Interviewer: The target is serine/threonine protein phosphatase 1 from Bosea, possibly one domain of it: MLLTYAIGDVHGRSDLLQTVITFCEDDAARRGGTPRIVFLGDIVDRGRDAKGCLEIVSRVLADHPASVLVRGNHDDWFLRFLENDRRQLRAWFHDGGRETIDSYSDLDIDDARRFILSGHPGHLDLLRRSTFMVEDGPFLFAHAGVRPSVALGSQSPDDLMWIREPFLDHRGKLPRVIVHGHSVMDPPRPVVTENRISLDTGACWTGRLSVLVIDQAKQELSFFQTDGDSRSVVKIDPVKHDRGGGSLLDNLSWLAPR

The starting binder is: DSIYILYHFFYNLRYRLKYSGDLSEIRRLFDELFDDFPDEFRDRDDDFRRAFRDFRRGGLDDRDDYRDFLDDMEDLLDDD

The predicted pose of the binder on its target:
Amino acid sequence: MLLTYAIGDVHGRSDLLQTVITFCEDDAARRGGTPRIVFLGDIVDRGRDAKGCLEIVSRVLADHPASVLVRGNHDDWFLRFLENDRRQLRAWFHDGGRETIDSYSDLDIDDARRFILSGHPGHLDLLRRSTFMVEDGPFLFAHAGVRPSVALGSQSPDDLMWIREPFLDHRGKLPRVIVHGHSVMDPPRPVVTENRISLDTGACWTGRLSVLVIDQAKQELSFFQTDGDSRSVVKIDPVKHDRGGGSLLDNLSWLAPR
Amino acid sequence: DSIYILYHFFYNLRYRLKYSGDLSEIRRLFDELFDDFPDEFRDRDDDFRRAFRDFRRGGLDDRDDYRDFLDDMEDLLDDD
Repeated sequence: MLLTYAIGDVHGRSDLLQTVITFCEDDAARRGGTPRIVFLGDIVDRGRDAKGCLEIVSRVLADHPASVLVRGNHDDWFLRFLENDRRQLRAWFHDGGRETIDSYSDLDIDDARRFILSGHPGHLDLLRRSTFMVEDGPFLFAHAGVRPSVALGSQSPDDLMWIREPFLDHRGKLPRVIVHGHSVMDPPRPVVTENRISLDTGACWTGRLSVLVIDQAKQELSFFQTDGDSRSVVKIDPVKHDRGGGSLLDNLSWLAPR
Repeated sequence: DSIYILYHFFYNLRYRLKYSGDLSEIRRLFDELFDDFPDEFRDRDDDFRRAFRDFRRGGLDDRDDYRDFLDDMEDLLDDD
């Protein structure tokens, strides 16, 4: 029995990521199943250990082959850097890219790129094989979200990694419930609306890395978060937005297999 | 491209402004943004250049001032 664990933006916090992965594995065992991890992206940048984060992701994908890395905009920036596409280098460095490079070496950027490619070719391969979205039953997993006016099968990679307000402010149901990160929630708790589950709780700034647990066989959703010091994972209640249509959490019959 | 990136940075700054205890850190983050993207602010229109100059001159004393400045900048971006 697969249990799905969706993990919000990590941003170089390998300490928090390891704590959450251990929780997911232990929790799946307690439920009598195996974990499927969905990383919602933004593994790198800002925090101090992007290298360690990518090592953890690589191990998880090997140990739990149903697991997947969804590509975030920061992961895409790092991939472009590794492929020597320098067009967005300033934006990347402004927003934590230097910290990613520094997690591998203290070399200048050209030498560091070559060092990473020669010493960690598996990290390049991991980023290249990441996906922009995953559809699974009633869910769509994407880093940023979706453009509501566009069919889910026709979403652009840029929207899937970067969208904010057209998606965040959209009212009404979508064909799937969108599980996403990218936009940091205020307060730093997961948010549930009629069309989305938002899991970016600003881990690199708040110490709160959030996990959604989907037990589809039992039609249960539960939310967990690191407690700000990376030593424990606690169950939490998400923020529910009553936008005139009720919460997805009021009736979980939509989780049933179709 | 650069419009997506500016909105991205403004979104993150709003979050940092609300939850940071230190206005000097917030000022530094704004200064770094403007230093790293001078053409994106300077080469828009006169209203953008004026807002950029007024920020560098000072006069933002509290969180409400920074929030109002972000509102103004986003309004200017929306008008493009």

Designer: Every structure and outcome here is a computed prediction, and nothing rests on measured binding.

Interviewer: Round one is p.Phe9Leu/p.Glu32Lys/p.Phe37His. The binder's Phe9, in helix 1, rests against target His94 and Asp95. Its Glu32, in helix 2, grazes His94, and its loop residue Phe37 covers target Ala91 and His94. Is binding preserved?

Designer: No, it's predicted to fall sharply, with no reliable binding position. Removing both phenyl rings may leave the target's His94 patch poorly covered, though the charge reversal could also contribute.

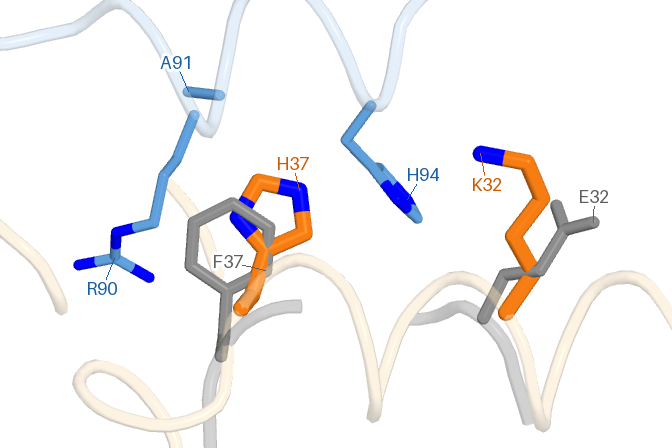
The p.Phe37His and p.Glu32Lys changes, overlaid on the parent's pose near target Arg90, Ala91 and His94, with old side chains gray, new ones orange and target residues blue. In every panel, a dashed line is a polar contact in that particular model; the discussion ignores those that don't recur across predictions.

Interviewer: Round two is p.His8Tyr/p.Phe9Tyr/p.Lys18Asp/p.Phe37Trp. Besides the phenylalanines, it replaces His8, which hydrogen-bonds to target Asp95 and Arg164, and Lys18, which forms a salt bridge with target Asp186. Better or worse than the parent sequence?

Designer: Much worse in the prediction, and the binder can't be placed with confidence. Larger rings may crowd the interface, and Asp18 would face a like charge.

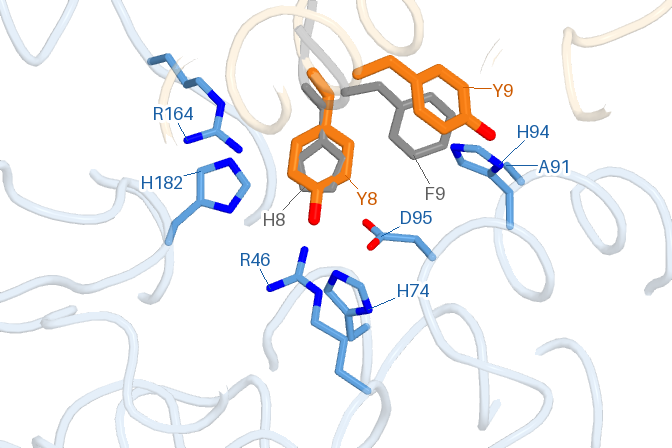
The p.His8Tyr and p.Phe9Tyr changes, overlaid near target His94, Asp95 and Arg164.

Interviewer: Next is p.Asp1Met/p.Tyr11His/p.Asp36Glu. Asp1 has no lasting contact. Tyr11, in helix 1, lies against target Arg164, Ser183 and Val184, while Asp36, in helix 2, hydrogen-bonds to target Arg90 and His94. Could this boost binding?

Designer: Yes, a clear gain is predicted, and this becomes the parent sequence. His11 hydrogen-bonds to target Arg164, the longer Glu36 forms a salt bridge with Arg90, and Met1 brushes Ala91. The binder's Ile5 also picks up target Trp77 and Gln88. Better polar pairing with the arginines may explain it, but no change is isolated.

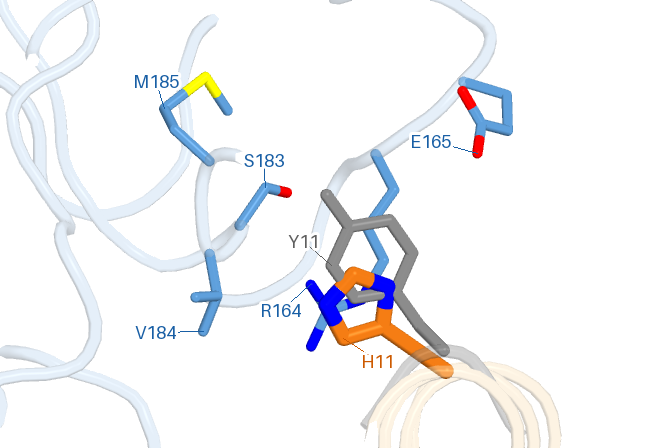
The p.Tyr11His change beside target Arg164, Ser183 and Val184.

Interviewer: Consider p.Tyr7Asn/p.Asn12Ser/p.Asp78Arg. In this parent, Asn12 in helix 1 hydrogen-bonds to target Arg46 and Asp95, while Tyr7 and Asp78 make no regular contact. Would the grip tighten or loosen?

Designer: It's predicted to loosen. Ser12 keeps both partners, Asn7 hydrogen-bonds to target Glu165, and Arg78 just reaches that residue. However, the binder's Ile5 leaves target Trp77 and its Phe37 leaves His94, which may outweigh the additions.

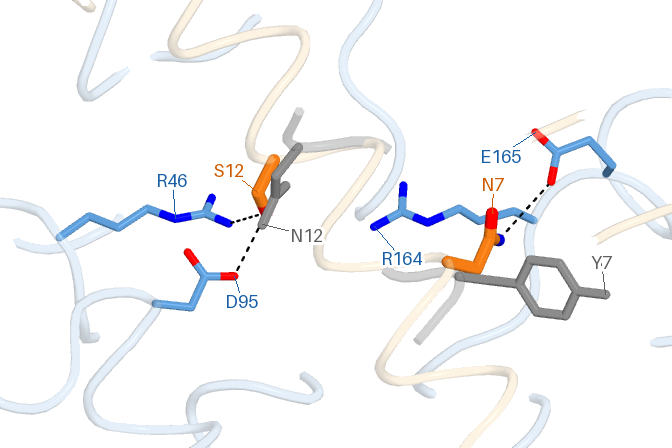
The p.Asn12Ser and p.Tyr7Asn changes with target Arg46, Asp95 and Glu165.

Interviewer: Should I prioritize p.Ile5Arg/p.Asn12Gln/p.Glu32Asp/p.Phe37Gln? Ile5, early in helix 1, nestles among target Trp77, Gln88, Ala91 and Trp162. Phe37 now leans on target Arg90 and His94, and Asn12 and Glu32 sit as before.

Designer: No, predicted binding falls steeply, and no convincing complex emerges. A long, charged arginine probably suits that largely nonpolar hollow badly, and the ring at 37 goes too.

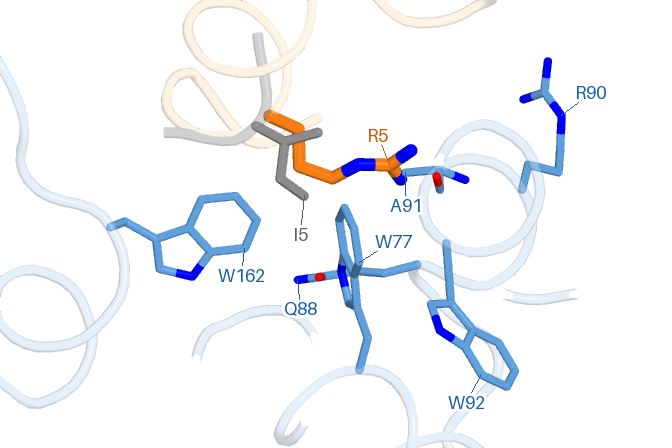
The p.Ile5Arg change, overlaid among target Trp77, Gln88, Ala91 and Trp162.

Interviewer: Does p.Met1Trp/p.Tyr15Ile/p.Glu36Gln make the binder stickier? Met1 skims target Ala91, Tyr15 in helix 1 contacts target Val184 and Trp205, and Glu36 pairs with target Arg90.

Designer: No, it's modelled as less sticky. Trp1 reaches target Gln88 and Trp162, and Ile15 keeps the old partners and adds Asp186. Neutral Gln36 retains the backbone hydrogen bond to Arg90 but loses the salt bridge, one possible cost.

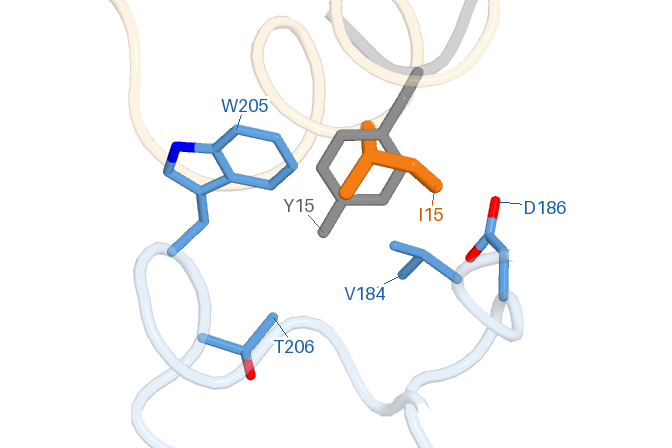
The p.Tyr15Ile change near target Val184, Asp186 and Trp205.

Interviewer: Does binding survive p.Ile5Glu/p.Phe9Ile/p.Leu33Ile/p.Phe37Ser? Ile5 sits by the target's tryptophans, and Phe9, Phe37 and helix 2's Leu33 all touch target His94.

Designer: No, the predicted loss is large. Glu5 hydrogen-bonds to target Trp77, but partly burying a charge is usually costly. Ile33 still touches target His94, whereas Ile9 keeps only Ala91 and Ser37 loses contact. Thinner packing there probably hurts too.

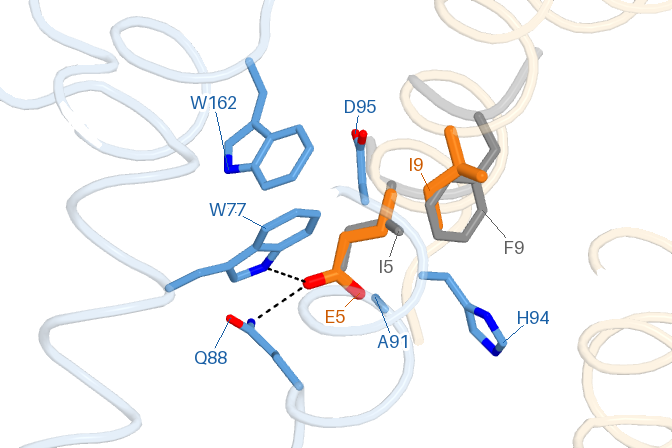
The p.Ile5Glu and p.Phe9Ile changes with target Trp77, Ala91, His94 and Trp162.

Interviewer: Round eight is p.Asn12Ser/p.Arg16Glu/p.Glu36Asp. Asn12 bonds to target Arg46 and Asp95, Glu36 bridges to target Arg90, and Arg16 in helix 1 has no stable partner. Better or worse?

Designer: Far worse by prediction, without a dependable pose. Serine kept its bonds in round four, and Asp36 was in the starting binder, so I suspect Glu16, although Arg16's contacts don't say why.

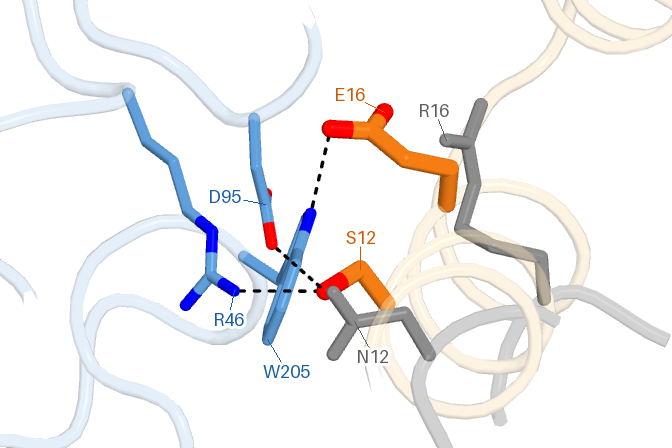
The p.Asn12Ser and p.Arg16Glu changes near target Arg46, Asp95 and Trp205.

Interviewer: Could p.Asn12Asp/p.Tyr15Gln/p.Glu32Arg strengthen binding? It alters the binder's links to target Arg46 and Asp95, its packing on Val184 and Trp205, and its light touch on His94.

Designer: No, binding is expected to drop greatly, and the placement is uncertain. Asp12 would put a negative charge beside target Asp95 and, unlike asparagine, couldn't normally donate a hydrogen bond to it. That's plausible, but not isolated.

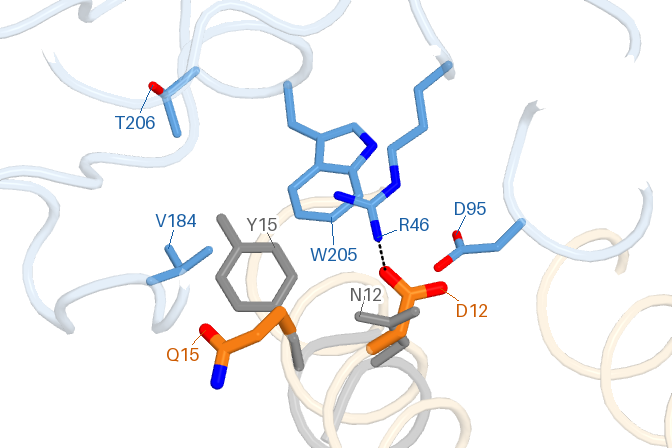
The p.Asn12Asp and p.Tyr15Gln changes with target Arg46, Asp95, Val184 and Trp205.

Interviewer: Now p.His11Phe/p.Leu33Phe/p.Phe37Asp. His11 hydrogen-bonds to target Arg164, and Leu33 and Phe37 flank target His94. Tighter or looser?

Designer: Looser, the prediction says. Phe11 lies against target Arg164, Ser183 and Val184, but its ring can't make the hydrogen bond. Phe33 covers target Ala91 and His94, while Asp37 touches only Arg90. The binder's Tyr4 also loses target Asp158, Asp159 and Trp162, so the cost may be spread out.

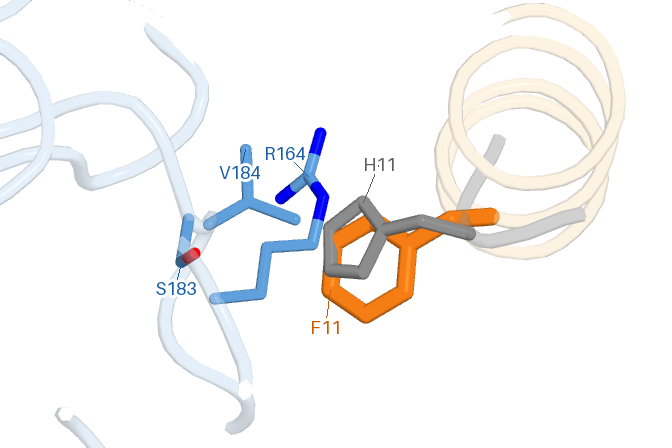
The p.His11Phe change beside target Arg164, Ser183 and Val184.

Interviewer: Is p.His8Tyr/p.Phe9Met/p.Tyr15His worth prioritizing? Along helix 1, His8 bonds to target Asp95 and Arg164, Phe9 meets Ala91 and His94, and Tyr15 meets Val184 and Trp205.

Designer: No, computed binding is much weaker, with no trustworthy arrangement. As in round two, tyrosine may be too long to reproduce His8's bonds, but Phe9 again changes alongside it.

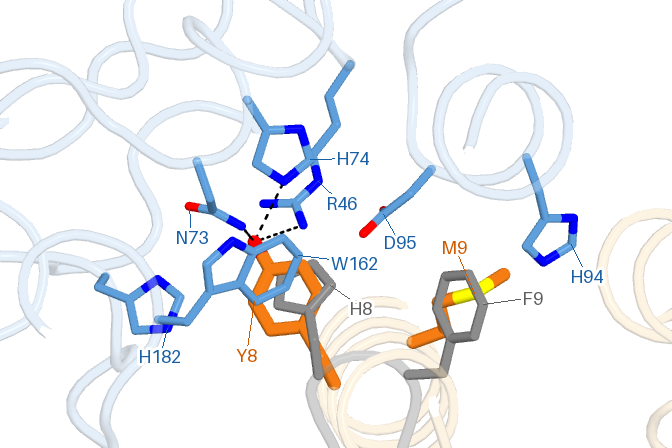
The p.His8Tyr and p.Phe9Met changes near target His94, Asp95 and Trp162.

Interviewer: Take p.Ile5Val/p.Glu32Leu/p.Leu33Met/p.Glu36Val. Ile5 fills the target's tryptophan hollow, and the helix 2 residues face target His94 and Arg90. Is it stickier?

Designer: No, it's predicted to be far less sticky. Val5 keeps target Trp77 and Trp162, Leu32 meets His94, and Val36 trades Arg90 for Ala91. Met33 disengages, and the binder's Phe9 and Phe37 both leave target His94. The helix 2 changes seem the likelier cause.

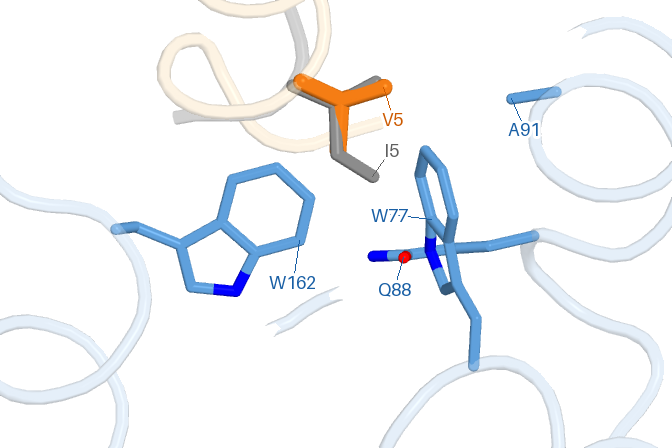
The p.Ile5Val change among target Trp77, Gln88, Ala91 and Trp162.

Interviewer: Round thirteen is p.Tyr4Trp/p.His8Lys/p.Phe9Ser. Tyr4, in helix 1, hydrogen-bonds to target Asp159 and rests on Asp158 and Trp162. His8 also touches Trp162, and Phe9 covers target Ala91 and His94. Is binding preserved?

Designer: No, it's heavily reduced in the prediction, which finds no credible pose. Tryptophan lacks tyrosine's hydroxyl, lysine could repel target Arg164, and serine offers little packing. Any of these might matter.

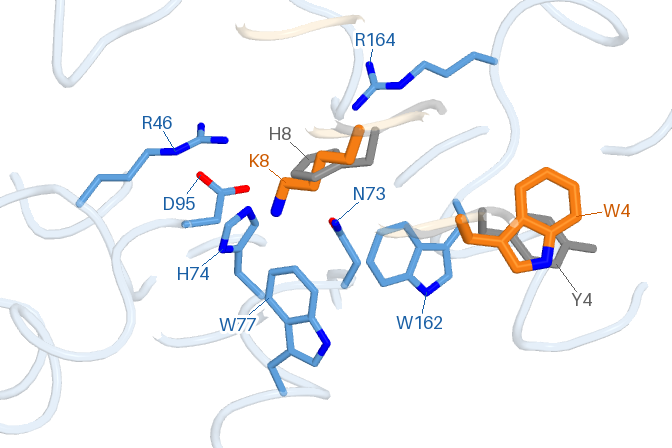
The p.His8Lys and p.Tyr4Trp changes, overlaid near target Asp95, Trp162 and Arg164.

Interviewer: And p.Tyr4Gly/p.His8Leu/p.Phe9Gln/p.Glu32Thr? It replaces those same helix 1 contacts, plus Glu32 at the edge of target His94. Better or worse?

Designer: The computed result is far worse, again with no settled position. Glycine removes the side chain and tends to destabilize helices, while leucine can't hydrogen-bond to target Asp95 or Arg164. Both probably contribute.

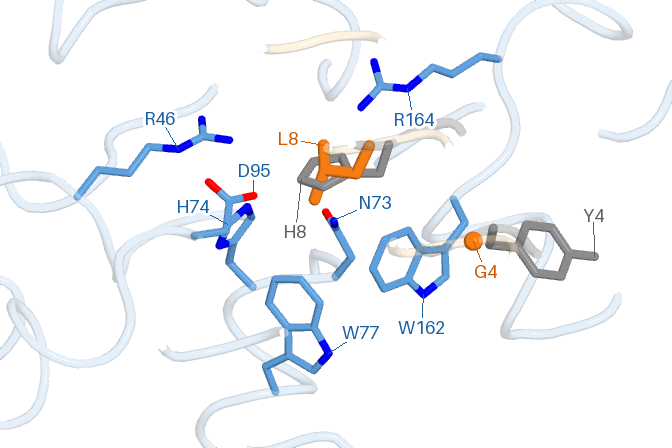
The p.His8Leu and p.Tyr4Gly changes, overlaid near target Asp95, Trp162 and Arg164.

Interviewer: Could p.Asn12Ser/p.Arg16Glu/p.Leu33Val boost binding? Asn12 links target Arg46 and Asp95, Arg16 is unpartnered, and Leu33 touches target His94.

Designer: No, a large reduction is predicted, with no well-defined complex. The changes at 12 and 16 recur from round eight, this time with Glu36 intact. That adds to my suspicion of Glu16, although valine may also fall short of target His94.

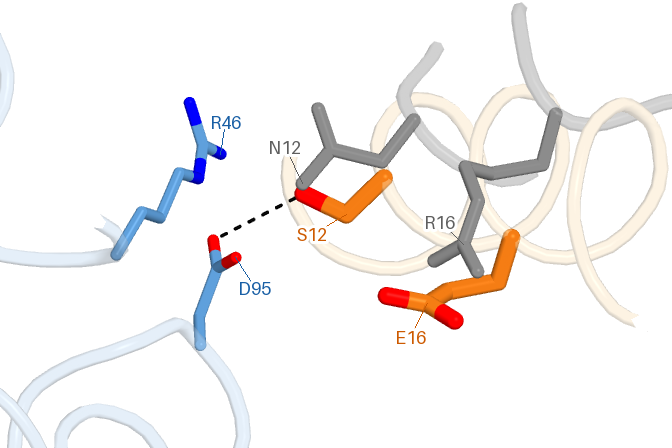
The p.Asn12Ser and p.Arg16Glu changes with target Arg46 and Asp95.

Interviewer: How would p.His8Gln/p.Leu33Lys/p.Glu36Lys affect the grip? The old residues engage target Asp95 and Arg164, His94, and Arg90, respectively.

Designer: It's predicted to loosen greatly, leaving the pose unresolved. Lys36 would face target Arg90 with a like charge, and Lys33 puts a charge at a packing position. Glutamine can hydrogen-bond, but may miss having His8's ring against target Trp162.

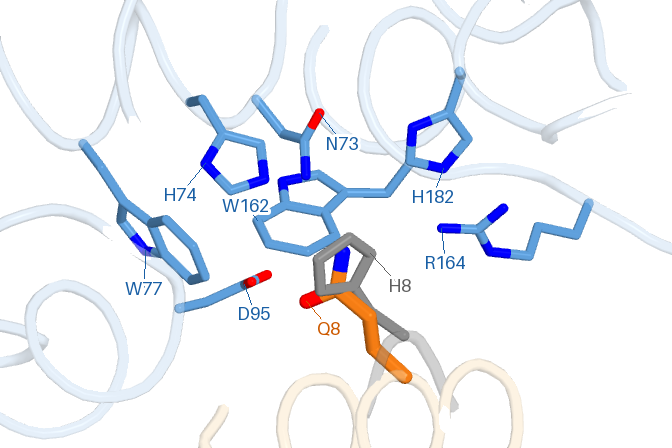
The p.His8Gln change, overlaid near target Asp95, Trp162 and Arg164.

Interviewer: Should I prioritize p.Ile5Leu/p.Tyr15Phe/p.Tyr19Arg/p.Leu33Ile? Tyr19, late in helix 1, hydrogen-bonds to target Asp186. Ile5, Tyr15 and Leu33 contact the target around Trp77, Trp205 and His94, respectively.

Designer: No, predicted binding falls a long way. Leu5, Phe15 and Ile33 keep most partners, but Arg19 leaves Asp186 and only grazes target Trp205 and Thr206. The binder also loses hydrogen bonds from His11 to target Arg164 and from Asn12 to target Arg46, suggesting that helix 1 sits less well.

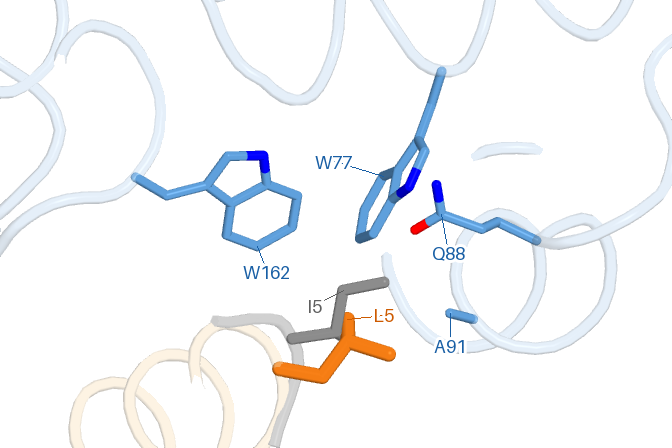
The p.Ile5Leu change among target Trp77, Gln88, Ala91 and Trp162.

Interviewer: Does p.Ile5Val/p.Asn12Ser/p.Tyr15Gln/p.Glu32Asp make it stickier? Ile5 sits by target Trp77 and Trp162, Asn12 bonds to Arg46 and Asp95, Tyr15 lies on Val184 and Trp205, and Glu32 brushes His94.

Designer: Yes, much stickier by prediction, and it becomes the parent sequence. Val5, Ser12 and Gln15 keep those partners, while Asp32 loses contact. The binder's His8 gains a hydrogen bond to target Asn73, and its Tyr19 moves from Asp186 to Trp205. Smaller side chains may let helix 1 seat better. Each change also appears in a variant that fares worse, so the credit belongs to the combination.

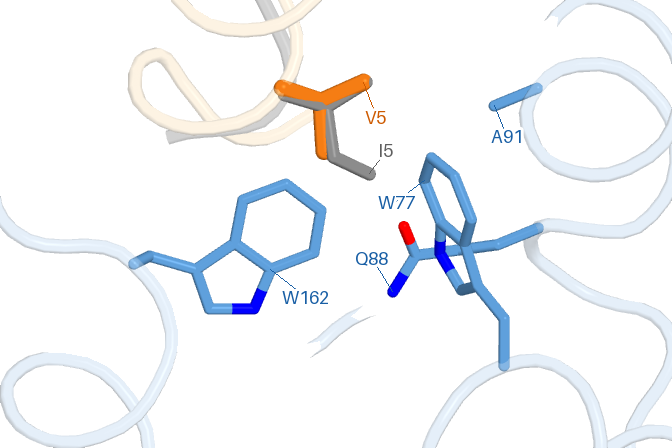
The p.Ile5Val change beside target Trp77, Gln88, Ala91 and Trp162.

Interviewer: Which design is best overall?

Designer: That one, carrying the changes from rounds three and eighteen. It's predicted to bind far better than the start, with a confidently modelled interface: MSIYVLYHFFHSLRQRLKYSGDLSEIRRLFDDLFDEFPDEFRDRDDDFRRAFRDFRRGGLDDRDDYRDFLDDMEDLLDDD

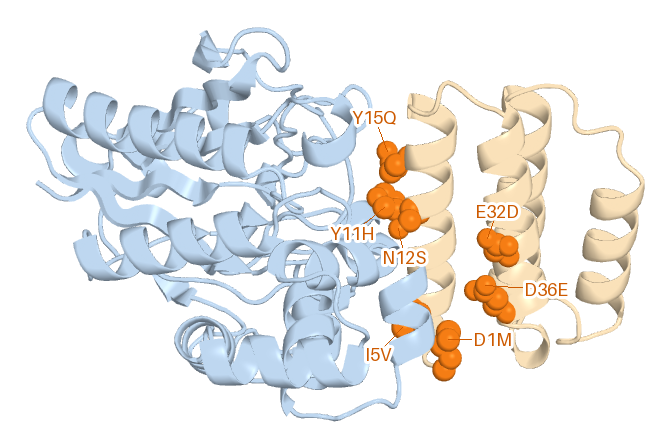
The final complex, with the target pale blue, the binder pale orange and side chains that differ from the start as orange spheres.

Interviewer: What does this target want from a binder?

Designer: The predictions favor an interface carried mainly by helix 1. His8 is central, hydrogen-bonding to target Asn73, His74, Asp95 and Arg164. Tyr4 bonds to target Arg147 and Asp159, and a compact nonpolar residue at 5 fits against Trp77 and Trp162. Histidine at 11 suits target Arg164, and a small, neutral polar residue at 12 links Arg46 and Asp95.

Farther along, the favored binder lays Gln15, Arg16 and Tyr19 against target Trp205 and pairs Lys18 with Asp186. It keeps Phe9 and Phe37 over the target's Ala91 and His94 patch, with Leu33 retained and Glu36 by target Arg90.

The predictions disfavor replacing His8 or either of those phenylalanines, placing a charge at 5, putting an acid at 12 or 16, and giving up the acid at 36. These changes all come in groups, so each preference is an inference.